Substitutions in a minibinder against a bacterial CRM domain-containing protein

The target was a bacterial CRM domain-containing protein, modelled with the sequence: MPTTLTNAEKRDLKAQAQRLEPVVKLGHGGMSDAFIHSLDEALNQHGLVKMKFADFKEEKKTLAPQIAERTGSAIVMQVGNVAVFYRPKPEE

The starting binder had the sequence: MPLTREERNELFFRLIIARYGGRAKRGERKRFERILRRIIEAMAELPDAEAMALIRAAVETLLAQ

Backbone model:
Amino acid sequence: MPTTLTNAEKRDLKAQAQRLEPVVKLGHGGMSDAFIHSLDEALNQHGLVKMKFADFKEEKKTLAPQIAERTGSAIVMQVGNVAVFYRPKPEE
Amino acid sequence: MPLTREERNELFFRLIIARYGGRAKRGERKRFERILRRIIEAMAELPDAEAMALIRAAVETLLAQ
Repeated sequence: MPTTLTNAEKRDLKAQAQRLEPVVKLGHGGMSDAFIHSLDEALNQHGLVKMKFADFKEEKKTLAPQIAERTGSAIVMQVGNVAVFYRPKPEE
Repeated sequence: MPLTREERNELFFRLIIARYGGRAKRGERKRFERILRRIIEAMAELPDAEAMALIRAAVETLLAQ
């Protein structure tokens, strides 16, 4: 299910996102199952995940929405070669 | 024999060009094609139907810019 954010939620998440370290990278292998699985696992653990375009930098504005769709997450911010995604963590 | 990665990428490229190529601005055709090839490569390991759906969505995003 897609994650939808109000403007207030987006602003709060952007403030948190600026201090994150990138935990997932999109490399020359592209949107492989391994990449999607890593991002999916990180979203389950943290809810708010920063990724880096290590490759496909020219395509980042086109690919970030596809990554969000593939993982059911929302784009919180996209600055330089970094994108931050949010998905509510599963309940324990 | 199954298509190689390169053959599949070229097939997808041709299909997208046939459907969307006319929407690329005249002076931007080489740039559009270069980016399209990279989008297709980014999704090379996804199943065909899923990859094509995501490629079409990415192309719509690209052409909307």

All structures and changes in binding described here were predicted by computer, and none was measured in the laboratory.

With asparagine in place of Ala58, in the binder's third helix, the mutant ranked worse than the starting design, which served as the reference. Ala58 had rested against target Gln66, whereas the mutant could not be placed reliably on the target. Asparagine is larger and more polar than alanine and less suited to a helix, and any of these differences may have disturbed the contact.

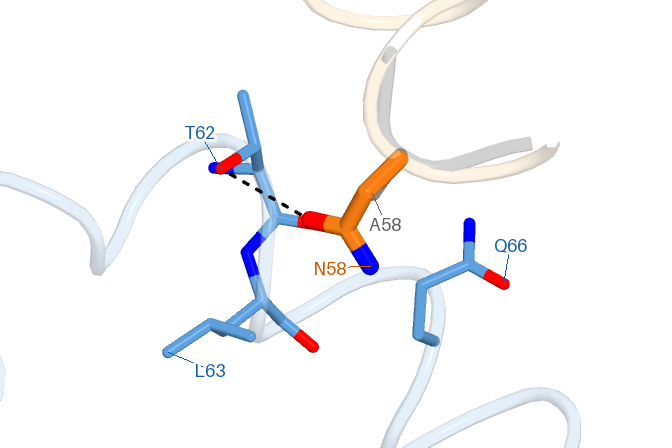
Asparagine in place of binder Ala58 near target Thr62, Leu63 and Gln66, with the old side chain gray, the new one orange and target residues blue. Throughout, dashed lines are the polar contacts of just the one model drawn; a bond that most other predictions lack is treated as absent in the text.

Lysine in place of Glu50, also in the third helix, ranked worse than the reference. The glutamate had formed a salt bridge with target Arg70, and no dependable complex was predicted with lysine. Reversing the charge probably turned an attraction into a repulsion between two positive side chains.

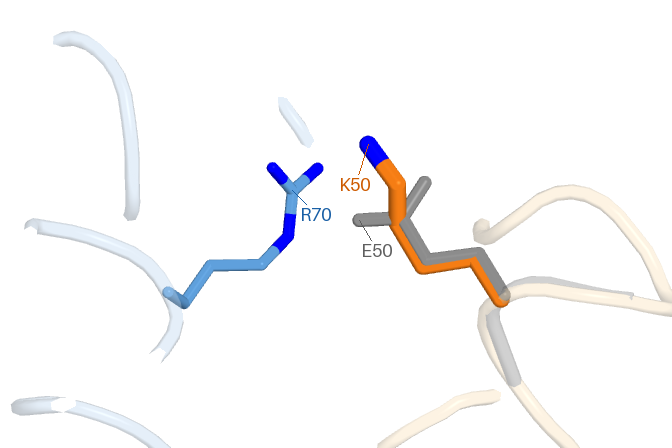
Lysine in place of binder Glu50, shown with target Arg70.

Tryptophan in place of Glu50 ranked worse as well, and the binder's position on the target was again uncertain. An indole ring can stack against arginine, but it offers no negative charge to target Arg70. Together, the two mutants suggested that losing the salt bridge was costly in the starting design, even without an added positive charge.

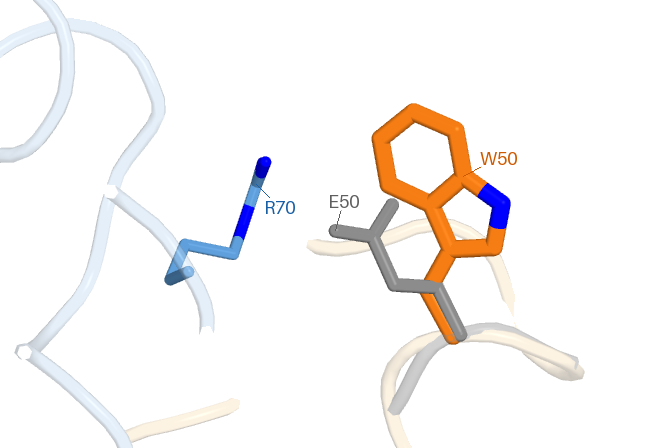
Tryptophan in place of binder Glu50, shown with target Arg70.

In the binder's second helix, glutamate in place of Arg38 gave a mutant that ranked worse. Arg38 had made salt bridges with target Asp55 and Glu59 while lying against Phe56 and Glu59. The mutant had no well-defined binding mode, most likely because it presented a carboxylate to an already acidic patch. The starting design remained the reference.

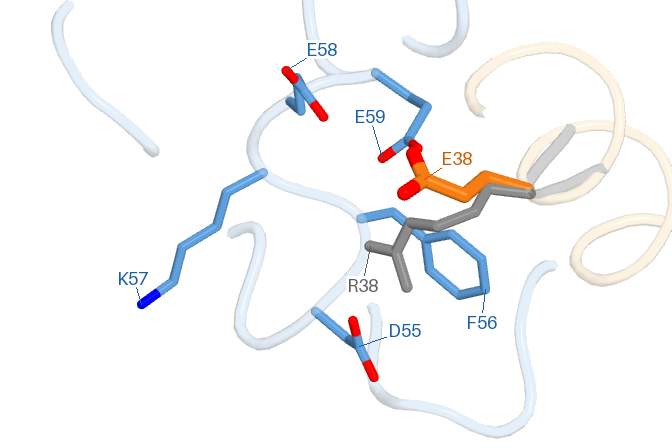
Glutamate in place of binder Arg38, beside the target segment from Asp55 to Glu59.

Glycine in place of Leu54, in the third helix, ranked better, and this mutant became the reference. Leucine had leaned on target Glu69, whereas glycine only grazed target Gln66, and the contact between binder Ala58 and Gln66 disappeared. The contacts alone did not explain the gain, and glycine usually destabilizes a helix. One possibility was that removing a bulky side chain let the rest of the binder settle more comfortably against the target helix.

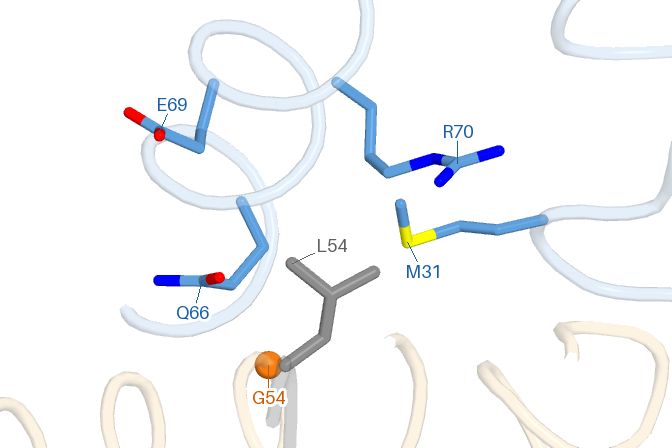
Glycine in place of binder Leu54, with target Met31, Gln66, Glu69 and Arg70.

The mutant carrying arginine in place of Met43, in the second helix, ranked far worse. Methionine had lain against target Met31 and Gln66, and with arginine no trustworthy arrangement of the two proteins emerged. A charged group was probably hard to accommodate beside the nonpolar Met31, and the nearby target Arg70 may have repelled it.

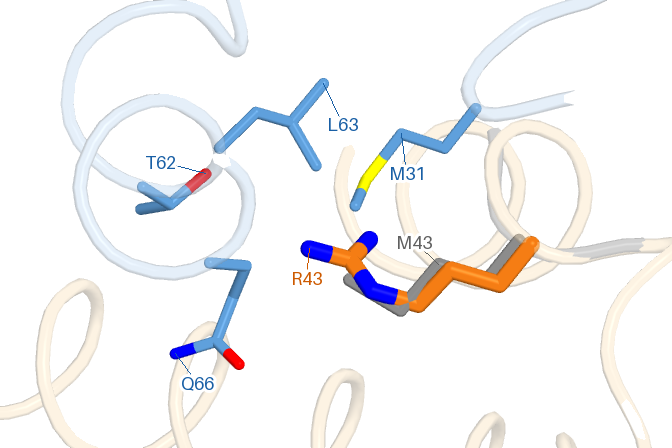
Arginine in place of binder Met43, with target Met31, Thr62, Leu63 and Gln66.

Phenylalanine in place of Met43 ranked better. The ring kept the contacts with target Met31 and Gln66 and also reached Leu63 and Arg70. A rigid, uncharged side chain appeared to suit this site, where nonpolar residues and the hydrocarbon portions of glutamine and arginine could provide a packing surface. Phe43 was carried forward with Gly54 in the new reference.

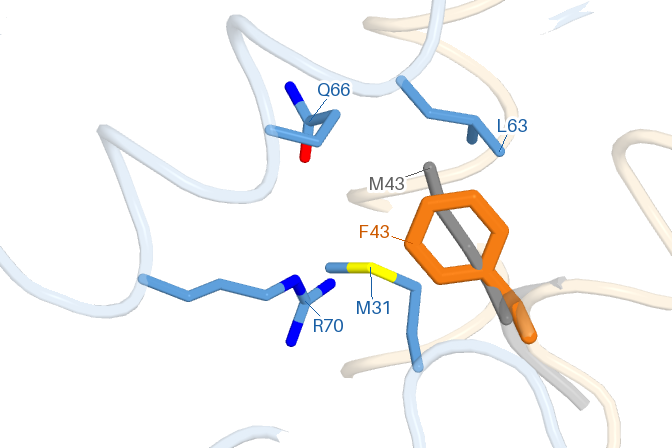
Phenylalanine in place of binder Met43, with target Met31, Leu63, Gln66 and Arg70.

In the loop between the second and third helices, phenylalanine in place of Leu46 ranked far worse. Leucine had touched target Met31, and the ring touched both Met31 and Arg70, but the surrounding interface changed. Binder Phe43 lost its contacts with target Leu63 and Arg70, and binder Glu41 parted from target Phe56. Binder Glu45 gained a hydrogen bond to the backbone of target Asp33 but also came close to that residue's negative charge. The larger side chain thus seemed to gain its own contact at the expense of its neighbours.

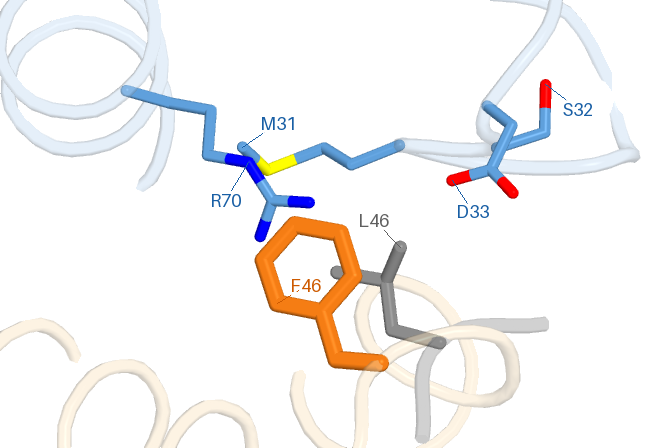
Phenylalanine in place of binder Leu46, with target Met31, Ser32, Asp33 and Arg70.

Glycine in place of Ala57, in the third helix, left the ranking essentially unchanged and was not retained. Either residue made only glancing contact with target Gln66. Target Arg70 lost its packing against binder Phe43 and a backbone hydrogen bond with binder Glu50, which suggested that neither interaction was essential in this reference.

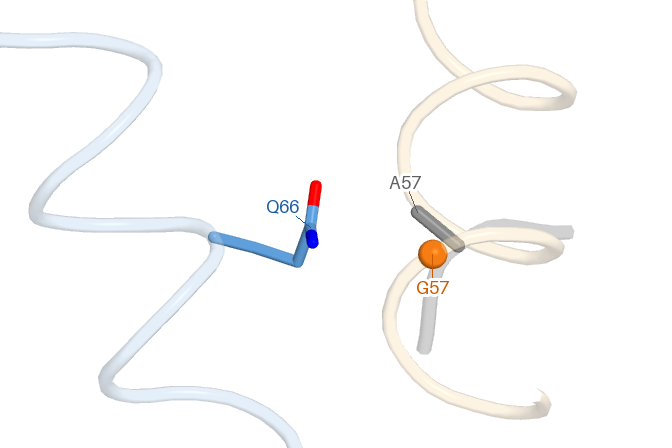
Glycine in place of binder Ala57, shown with target Gln66.

With tyrosine in place of Arg34, in the second helix, the binder ranked far worse. Arginine had formed a salt bridge with target Glu58, which the tyrosine scarcely reached. A neutral phenol cannot supply the same charge pairing, and this was the likeliest cause of the large drop.

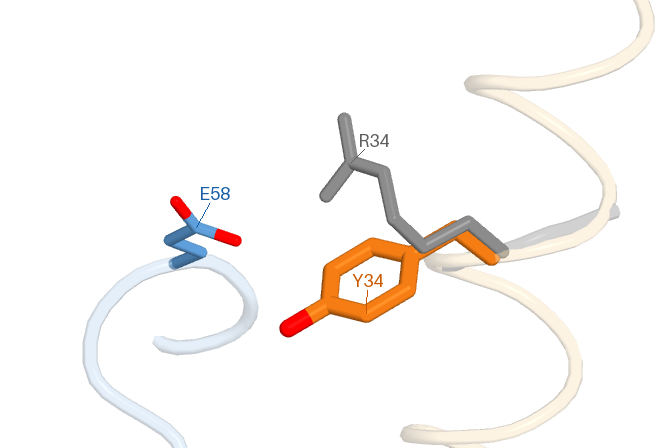
Tyrosine in place of binder Arg34, shown with target Glu58.

Serine in place of Arg38 ranked far worse, and the predicted complex was too uncertain for its contacts to be read. Serine is short and uncharged, so it could hardly reproduce the salt bridges with target Asp55 and Glu59 or the packing against Phe56. Unlike glutamate, it introduced no repulsive charge, implying that the arginine's own interactions were important.

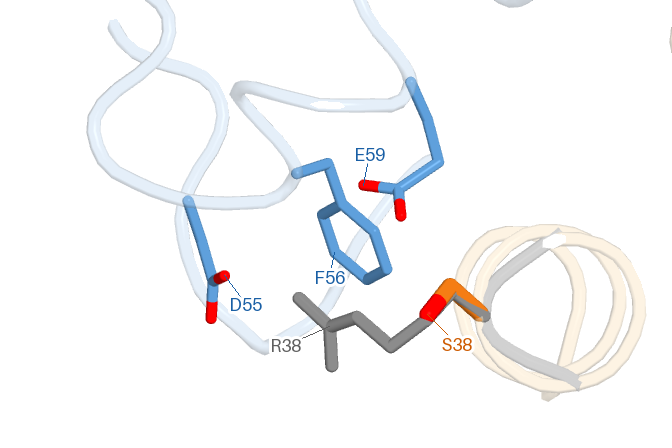
Serine in place of binder Arg38, with target Asp55, Phe56 and Glu59.

Leucine in place of Gly54, which restored the starting residue in a binder now carrying Phe43, ranked far worse. Glycine had just brushed target Gln66 and Arg70, and with leucine the binder no longer adopted a reliable position. This agreed with the earlier comparison of the two residues. The size of the drop suggested that Phe43, which faced the same stretch of the target, may have left even less room for leucine.

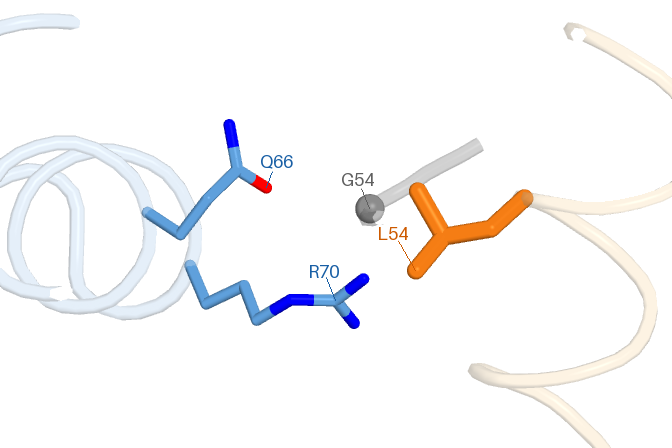
Leucine in place of binder Gly54, with target Gln66 and Arg70.

Lysine in place of Arg38 produced a mutant that ranked far worse. Lysine kept the salt bridge with target Asp55 and still lay against Phe56 and Glu59, but it made no salt bridge with Glu59. Target Arg70 also lost its contact with binder Phe43 and its backbone hydrogen bond with binder Glu50, although the same losses had been tolerated with glycine at position 57. The missing salt bridge was therefore the more plausible explanation. Arginine's broad guanidinium group can engage two carboxylates more readily than the single amino group of lysine.

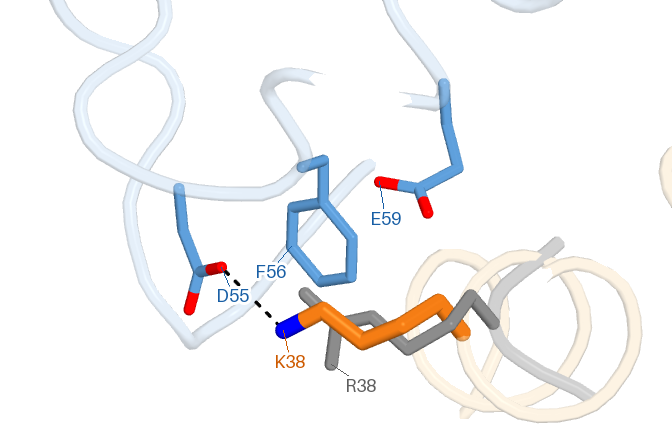
Lysine in place of binder Arg38, with target Asp55, Phe56 and Glu59.

The mutant with phenylalanine in place of Ala42, in the second helix, ranked better. Alanine had contacted target Phe56 and Leu63 and made a backbone-to-backbone hydrogen bond with target Met31. Phenylalanine preserved these interactions and added packing against target Leu26, Gly30, Met31 and Ile67, apparently filling a hydrophobic pocket that a methyl group had left largely empty. This seemed to outweigh the contacts lost between binder Glu41 and target Phe56, and between binder Phe43 and target Leu63 and Arg70. Phe42 joined Phe43 and Gly54 in the reference.

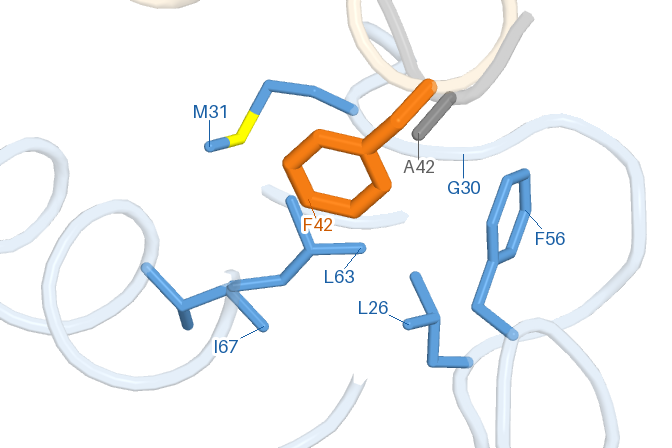
Phenylalanine in place of binder Ala42, with target Leu26, Gly30, Met31, Phe56, Leu63 and Ile67.

In the binder's first helix, proline in place of Arg19 ranked far worse. Arg19 had made no persistent contact with the target, yet the mutant yielded no credible complex. Proline lacks the backbone amide hydrogen needed within a helix, so the damage probably arose through the binder's own fold.

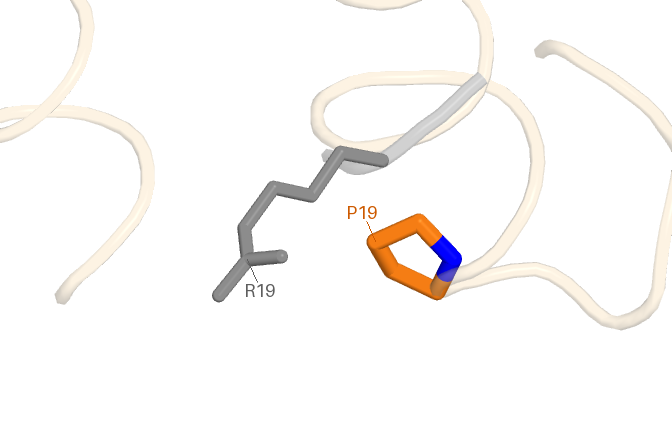
Proline in place of binder Arg19, with no target residue near enough to be drawn.

Arginine in place of Glu10, also in the first helix, ranked about level with the reference and was not carried forward. Neither side chain engaged the target consistently, although binder Glu41 regained its contact with target Phe56. The charge reversal was presumably tolerated because it lay away from the interface.

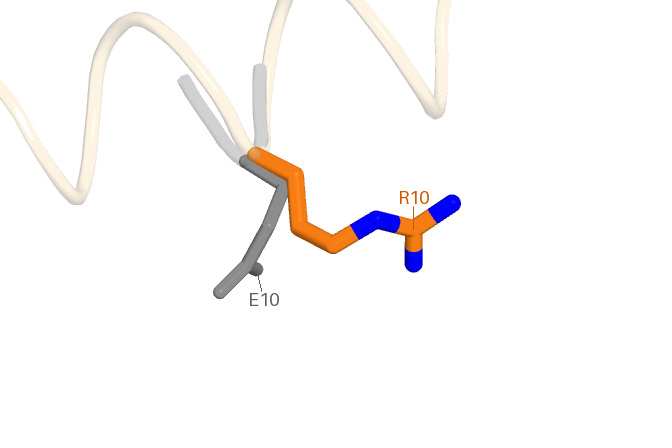
Arginine in place of binder Glu10, with no target residue near enough to be drawn.

With methionine in place of Phe42, the mutant ranked far worse. The ring had sat among target Leu26, Gly30, Met31, Phe56, Leu63 and Ile67, whereas the methionine mutant could not be positioned with any certainty. Reduced size alone did not explain this, because the still smaller alanine had supported a defined complex. The pocket may have favored a flat, rigid ring and tolerated a methyl group while fitting a long, flexible chain poorly.

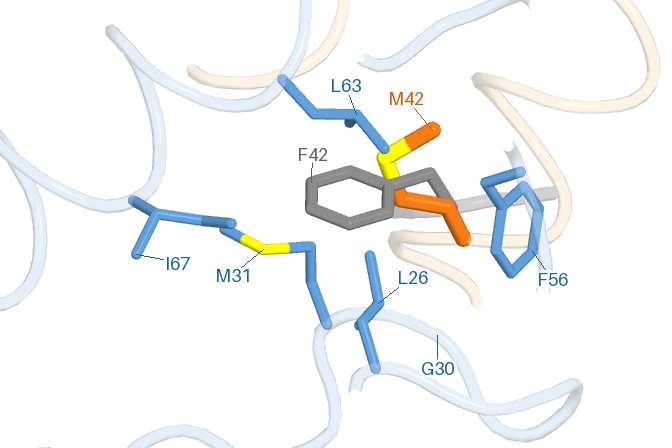
Methionine in place of binder Phe42, with target Leu26, Gly30, Met31, Phe56, Leu63 and Ile67.

Tryptophan in place of Phe43 ranked worse. In the reference, Phe43 rested against target Gln66 alone. Tryptophan reached both Gln66 and Met31, but binder Leu46 lost its contact with target Arg70. Since phenylalanine had outranked methionine here, the site appeared to welcome an aromatic ring only up to a certain size, with the indole perhaps crowding the adjacent binder loop.

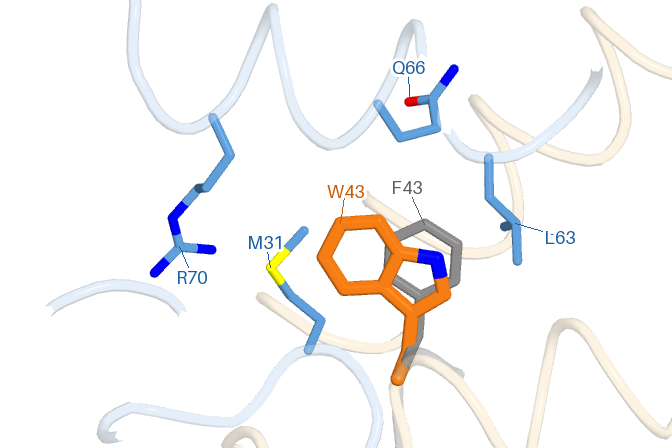
Tryptophan in place of binder Phe43, with target Met31, Leu63, Gln66 and Arg70.

The best design overall carried phenylalanine in place of both Ala42 and Met43, and glycine in place of Leu54. It ranked far better than the starting design, and its interface was predicted with confidence. Its sequence was: MPLTREERNELFFRLIIARYGGRAKRGERKRFERILRRIIEFFAELPDAEAMAGIRAAVETLLAQ

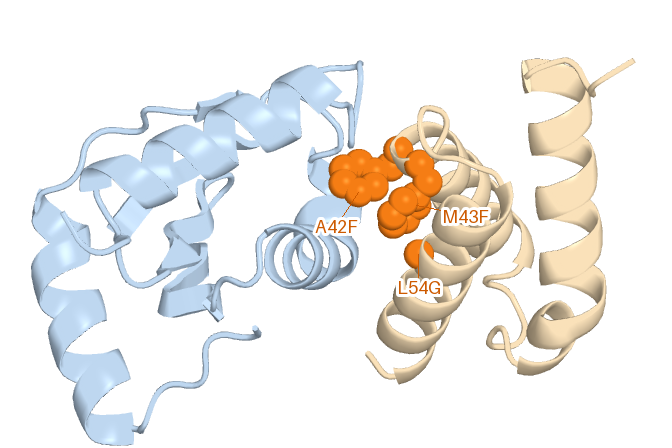
The whole final complex, with the target pale blue, the binder pale orange and the substituted positions Phe42, Phe43 and Gly54 as orange spheres.

Taken together, the predictions favored a binder whose second helix served two neighbouring regions of the target. The acidic region called for arginine at binder position 34, paired with target Glu58, and at position 38, paired with target Asp55 and Glu59, where even lysine fell well short. The hydrophobic pocket around target Leu26, Met31, Phe56, Leu63 and Ile67 was best matched by phenylalanine at position 42, whose backbone also hydrogen-bonded to that of Met31. Phenylalanine was likewise preferred at position 43, against target Gln66, as was leucine at position 46, against target Met31 and Arg70. Position 54 did better with glycine than with leucine. Binder Glu45 and Thr61 completed the modelled interface at target Ser32 and Thr62, respectively, but were not varied.

The predictions disfavored replacing either interface arginine, placing methionine at position 42 or a positive charge at position 43, enlarging the side chains at positions 43, 46 and 54, and putting proline into the first helix. In the starting design, they also favored keeping Glu50 and Ala58. An added contact was no guarantee of better predicted binding, and larger side chains appeared to help only where the interface had room for their shape.